The target was a transposable element protein from leotiomyceta.

Target sequence: MDASNVTFDPPNMYSNNPQEKTRIINLVISQAPAGAASAIVVNGWHTSRSDKRRHCTVDYYNAAGGWISREHII

Starting nanobody sequence: QLQLVESGGGLVQAGGSMRLSCAASGFSSDYTMGWHRQAPGKQRELVAWIYSGRILYDDSVKGRFTISRDNTKNTVYLQMNSLKVEDTAVYYCAAFRHIGGIATYYWGQGTQVTVSS

Every structure here came from a model, and every effect on binding was predicted from those structures rather than measured.

We begin with H98N in the binder's CDR3, numbering sequentially along each chain. H98 lay against the target's I40 and Y61, hydrogen-bonded to S38 through both side chain and backbone, and paired backbones with G65. For H98N, predicted binding was higher, and the variant became the current lead. Asparagine kept all of this except the side-chain bond to S38, while the backbone of binder G101 gained a hydrogen bond to target T7. Perhaps the smaller residue let the loop settle closer.

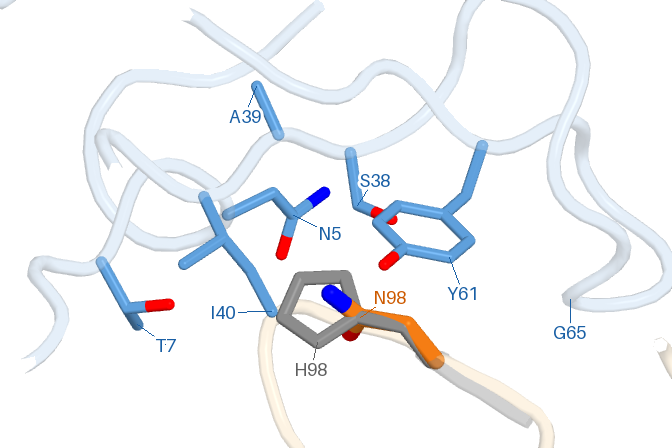
H98N beside target S38, I40, Y61 and G65, with the old side chain in gray, the new one in orange and target residues in blue. The close-ups each come from a single predicted structure, whose polar contacts are dashed; only those that persist from model to model count as bonds in the text.

Round two tried L56A in CDR2, where the leucine rested on the target's W67 and R70. The prediction flagged a possible large loss of affinity, and leucine stayed. The variant could not be placed reliably, but alanine was presumably too short to cover those side chains.

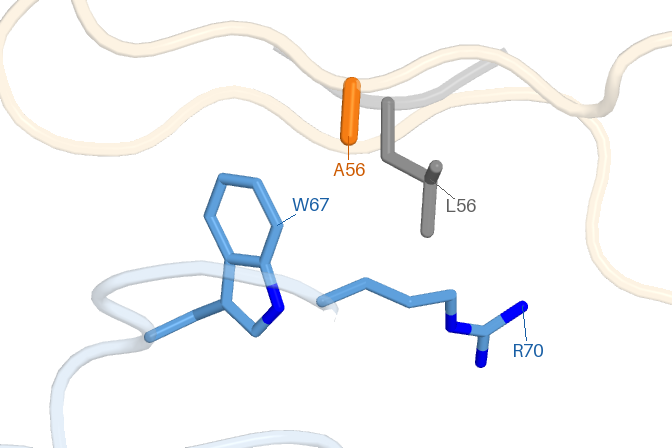
L56A with target W67 and R70.

Next came G101T, at the CDR3 glycine whose backbone bonded to target T7. Scored against the current lead, its predicted binding was judged worse. Threonine only grazed T7, and the hydrogen bond was gone. A side chain that branches so near the backbone may have suited this stretch of loop poorly.

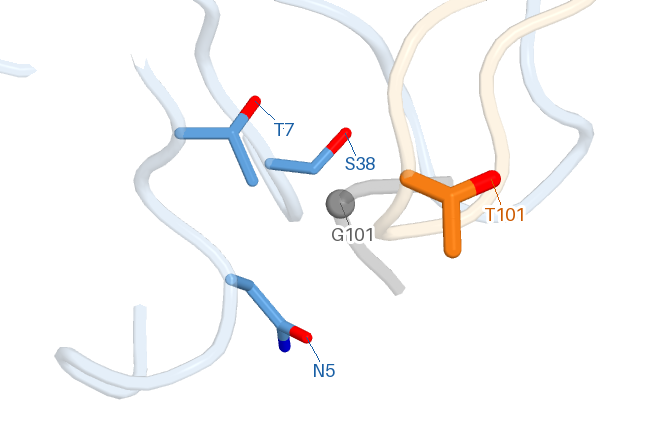
G101T with target N5, T7 and S38.

In round four, R54F replaced a CDR2 arginine that lay along the target's W67 and I68 and, in the current lead, hydrogen-bonded to the I68 backbone. Computed binding was much lower. No dependable pose emerged, so we can only suspect that a rigid ring could not follow the flexible arginine's path.

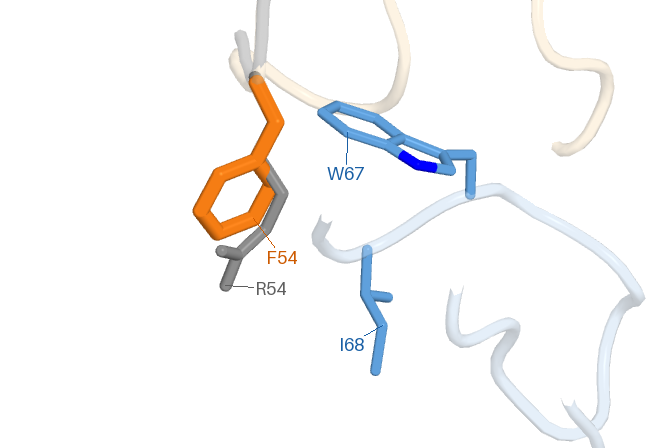
R54F laid onto the earlier design's pose, with target W67 and I68.

W49K changed another CDR2 residue, a tryptophan that leaned on target W67. The model raised a flag for possible affinity loss. Lysine still touched W67 and formed a salt bridge with target D59, but it also brought its positive charge near target R70. That repulsion, along with the missing aromatic surface, probably outweighed the new ion pair.

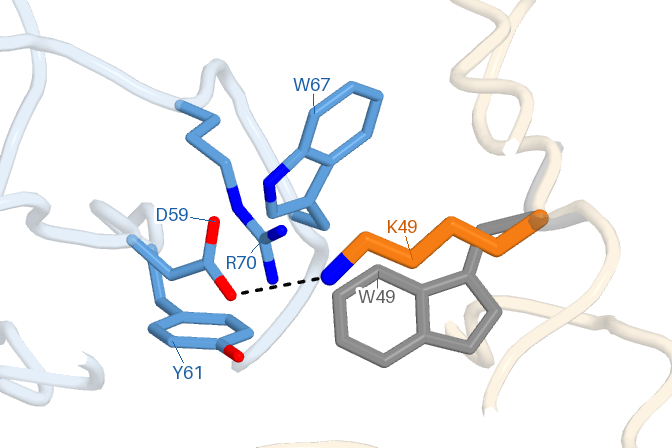
W49K among target D59, Y61, W67 and R70.

Round six was Y51F. This CDR2 tyrosine hydrogen-bonded to the target's N62 and sat against G66 and W67. Compared with the current lead, the variant was predicted to bind worse. Its placement was uncertain, but since phenylalanine lacks only the hydroxyl, the bond to N62 likely mattered.

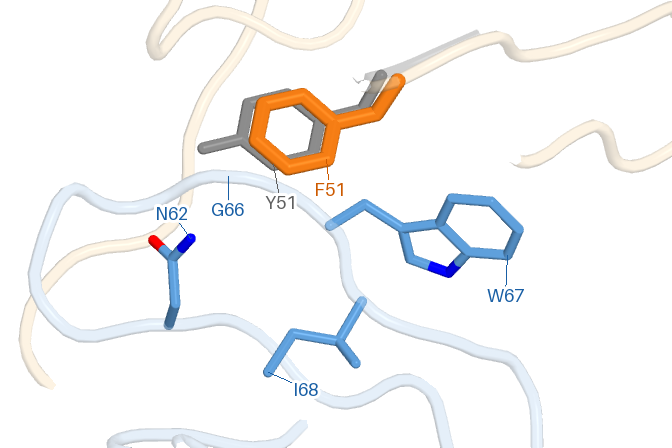
Y51F with target N62, G66, W67 and I68.

Over in CDR1, T32I replaced a threonine that touched target W67 and hydrogen-bonded to its backbone. For T32I, modelled binding was lower. Isoleucine contacted the target's Y61, G66 and W67 but could not make that bond. Elsewhere, binder R54 lost its packing on target I68, and binder G101 its bond to target T7, suggesting that the extra bulk had nudged the whole interface.

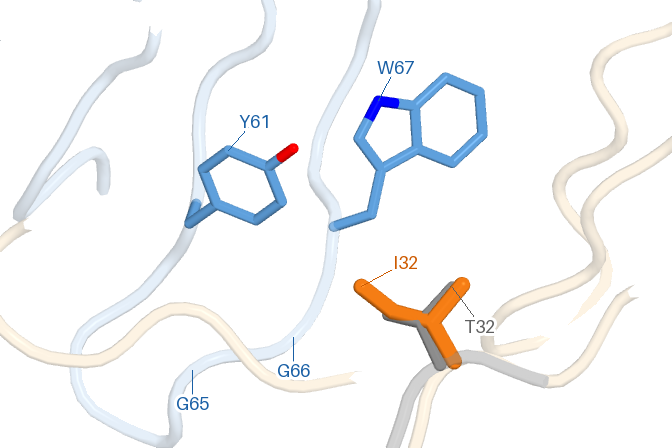
T32I with target Y61, G65, G66 and W67.

Round eight returned to CDR3 with N98F. The asparagine nestled against the target's I40 and Y61, its backbone bonded to S38 and G65. Here the flag was for a possible steep drop in predicted affinity. The model found no convincing arrangement. Given that asparagine had also outranked histidine, the site seemed to prefer something small and polar.

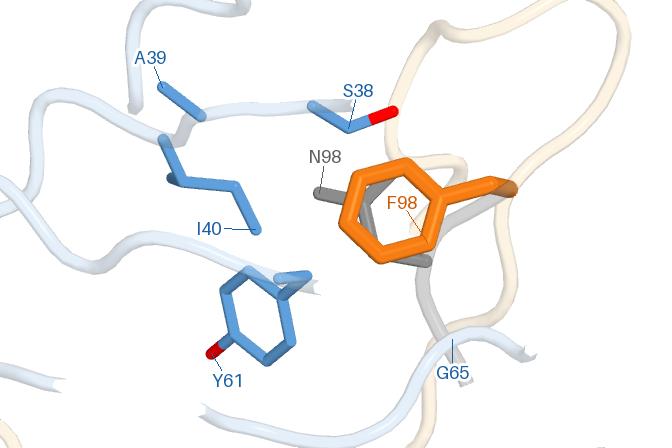
N98F with target S38, I40, Y61 and G65.

Then Y51W put a larger ring in place of the tyrosine that met the target's N62, G66 and W67. Its computed binding was judged far worse than the current lead's. There was no trustworthy pose to inspect, though tryptophan plausibly crowded the site as well as giving up the hydroxyl.

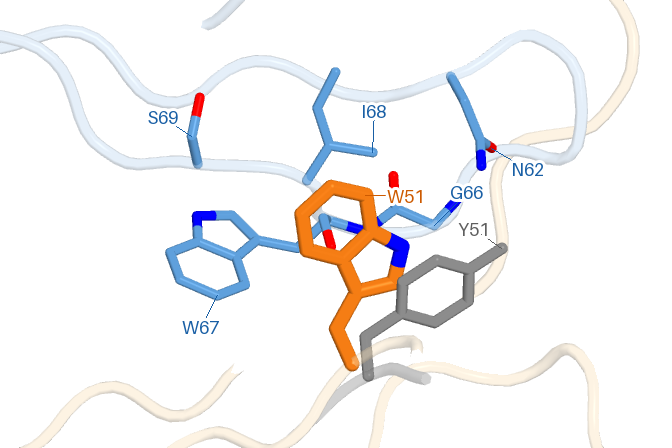
Y51W laid onto the earlier design's pose, with target N62, G66 and W67.

Round ten, F96W, enlarged the CDR3 phenylalanine that rested on target Y61. Expected binding was much lower, and the complex could not be modelled with confidence. One reading is that the space beside Y61 accommodated a single ring but not tryptophan's fused pair.

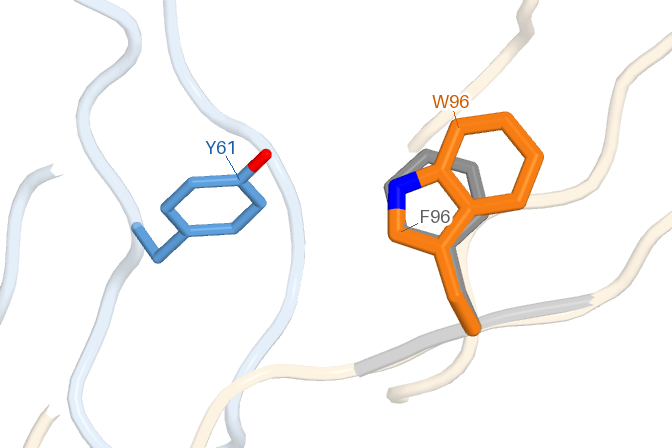
F96W laid onto the earlier design's pose, with target Y61.

R54M revisited the arginine that lay along target W67 and I68 and bonded to the latter's backbone. The prediction flagged it as possibly neutral for affinity, and the current lead kept its arginine. Methionine preserved the packing without the hydrogen bond, while binder R97 gained a bond to the backbone of target A64. Set beside the phenylalanine result, this suggested that a long, flexible chain mattered more than charge.

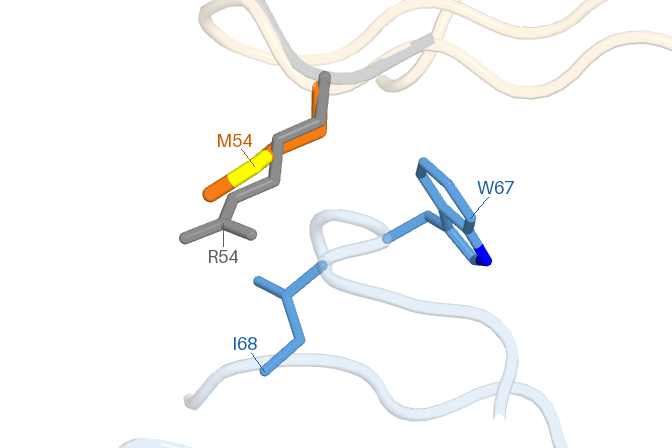
R54M with target W67 and I68.

In round twelve, G101Q again replaced the glycine whose backbone bonded to target T7. Weighed against the current lead, its predicted binding was better, and it was carried forward alongside H98N. Glutamine gave up the backbone bond but lay against the target's S4 and T7. Its longer side chain, unbranched near the backbone, apparently reached surface that glycine and threonine could not.

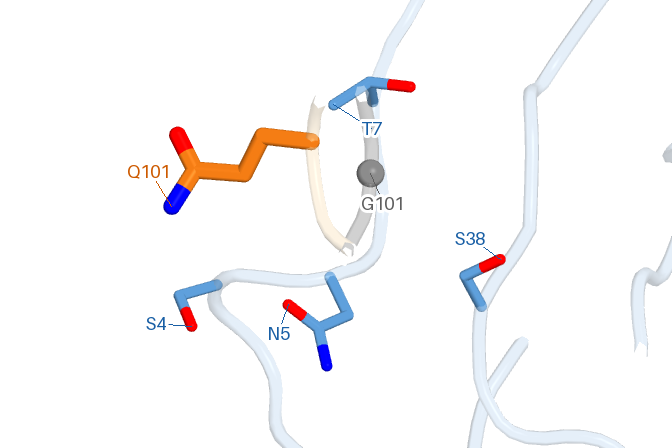
G101Q with target S4, N5, T7 and S38.

D30K reversed the charge of a CDR1 aspartate that only brushed the target's A64, G65 and G66. For D30K, computed binding was lower. Lysine made just a glancing contact with G66, and such faint contacts did not explain the result.

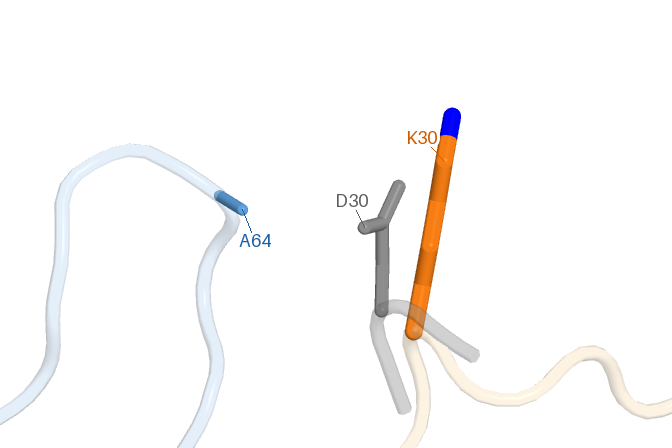
D30K near target A64.

Round fourteen tried D30H at that same aspartate, on the fringe of the target's A64 to G66 loop. The model flagged a possible loss of affinity. Yet histidine settled against A64, and binder R97 gained a hydrogen bond to the A64 backbone. Again the contacts offered no explanation, and you can see why added contact alone is a poor guide.

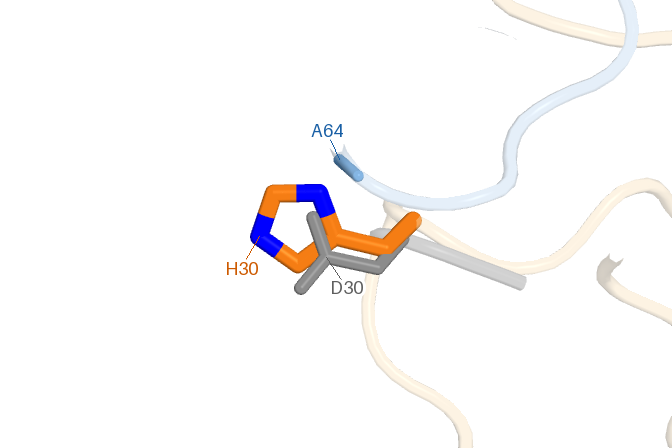
D30H near target A64.

Q101Y exchanged the recently installed glutamine, which lay on target S4 and T7, for an aromatic residue. Against the current lead, its modelled binding was judged far worse. Its position on the target was unresolved, but tyrosine may have been too bulky and stiff for a spot that suited glutamine.

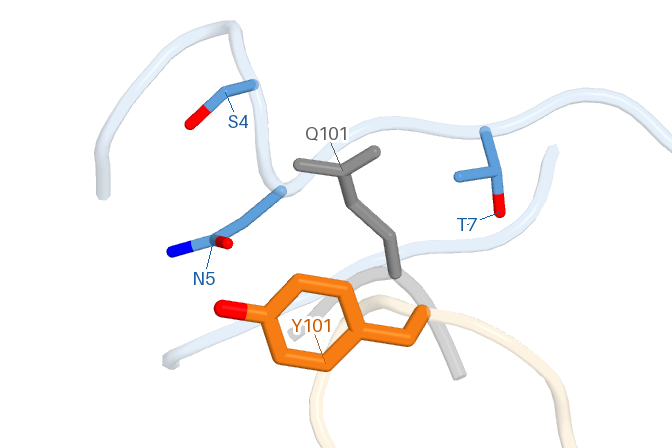
Q101Y with target S4, N5 and T7.

Round sixteen, Y51V, put a short, branched residue where tyrosine bonded to target N62 and covered G66 and W67. Predicted binding was much lower, with no reliable bound structure. Valine offered neither hydroxyl nor ring, and since phenylalanine had cost less, both features probably contributed.

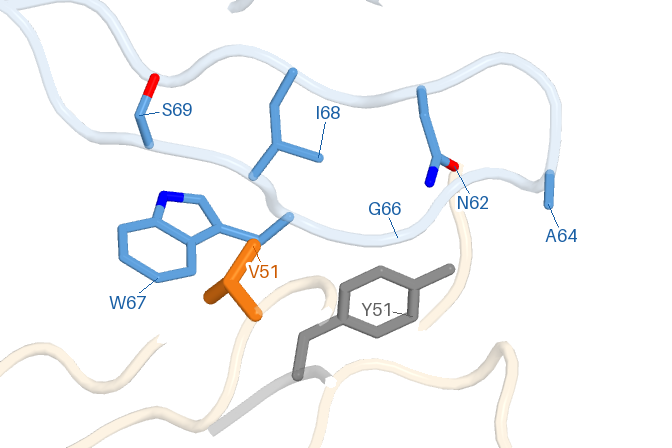
Y51V laid onto the earlier design's pose, with target N62, G66 and W67.

I99V trimmed a carbon from the CDR3 isoleucine that pressed on target A64. This substitution drew a flag for a possible large loss in computed affinity. Valine merely skimmed the target's A63, A64 and G65. Isoleucine's extra reach seemed important, although the penalty was larger than this small change in contact would suggest.

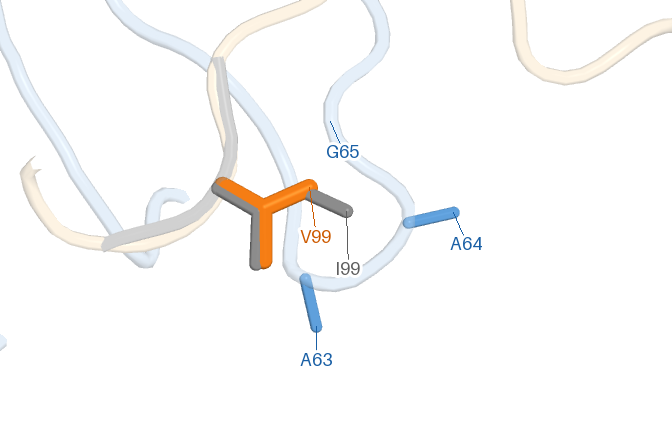
I99V with target A63, A64 and G65.

In round eighteen, A103S added a hydroxyl to a CDR3 alanine that scarcely reached target I40. Scored against the current lead, the variant was predicted to bind better, and the substitution was kept. Serine touched I40 just as lightly, so the contacts left the gain unexplained.

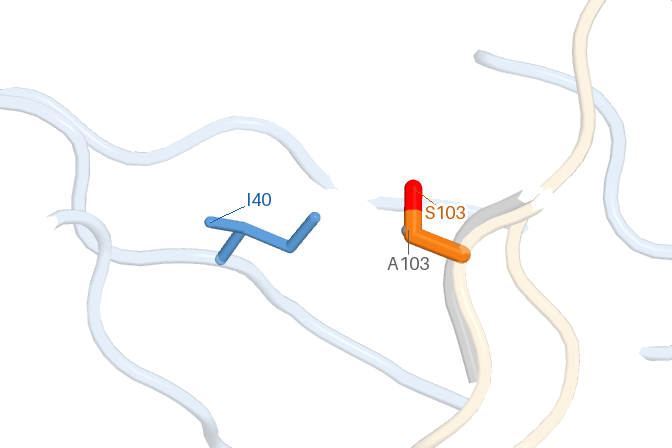
A103S near target I40.

That variant, carrying H98N, G101Q and A103S, was the best of the series. Its predicted binding was far better than the starting design's, and its interface was modelled with moderate confidence.

Final nanobody sequence: QLQLVESGGGLVQAGGSMRLSCAASGFSSDYTMGWHRQAPGKQRELVAWIYSGRILYDDSVKGRFTISRDNTKNTVYLQMNSLKVEDTAVYYCAAFRNIGQISTYYWGQGTQVTVSS

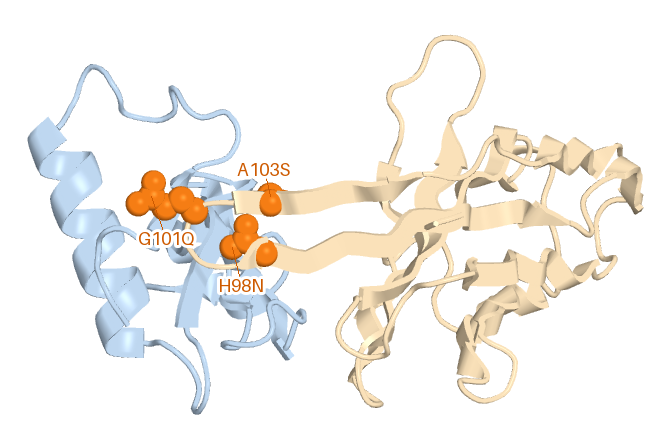
The whole final complex, with the target in pale blue, the binder in pale orange and the side chains changed by H98N, G101Q and A103S as orange spheres.

So what did this target want from a binder? The predictions favored surrounding its W67 with the binder's T32, W49, Y51, R54 and L56. That meant a small hydrogen-bonding residue at 32, a broad aromatic at 49, and a tyrosine at 51 with its hydroxyl reaching target N62. Position 54 accepted a long, flexible chain, either arginine or methionine, while 56 did better with leucine's hydrophobic bulk.

In CDR3, they favored phenylalanine at 96 against target Y61, and isoleucine at 99 against target A64. At 98 they preferred a compact, polar asparagine, whose backbone bonded to target S38 and G65 and whose side chain also reached S38 in the final model. At 101 they preferred a slender glutamine, which lay on target S4 and T7 and in that model also bonded to the S4 backbone. Aspartate at 30 and serine at 103 were favored too, for reasons the contacts did not reveal.

The predictions argued against introducing or enlarging aromatic rings at binder positions 51, 54, 96, 98 and 101, and against shortening the side chains at 51, 56 and 99. They also disfavored removing the hydroxyls at 32 and 51, placing a branched threonine at 101, or putting a positive charge at 49, next to the target's R70.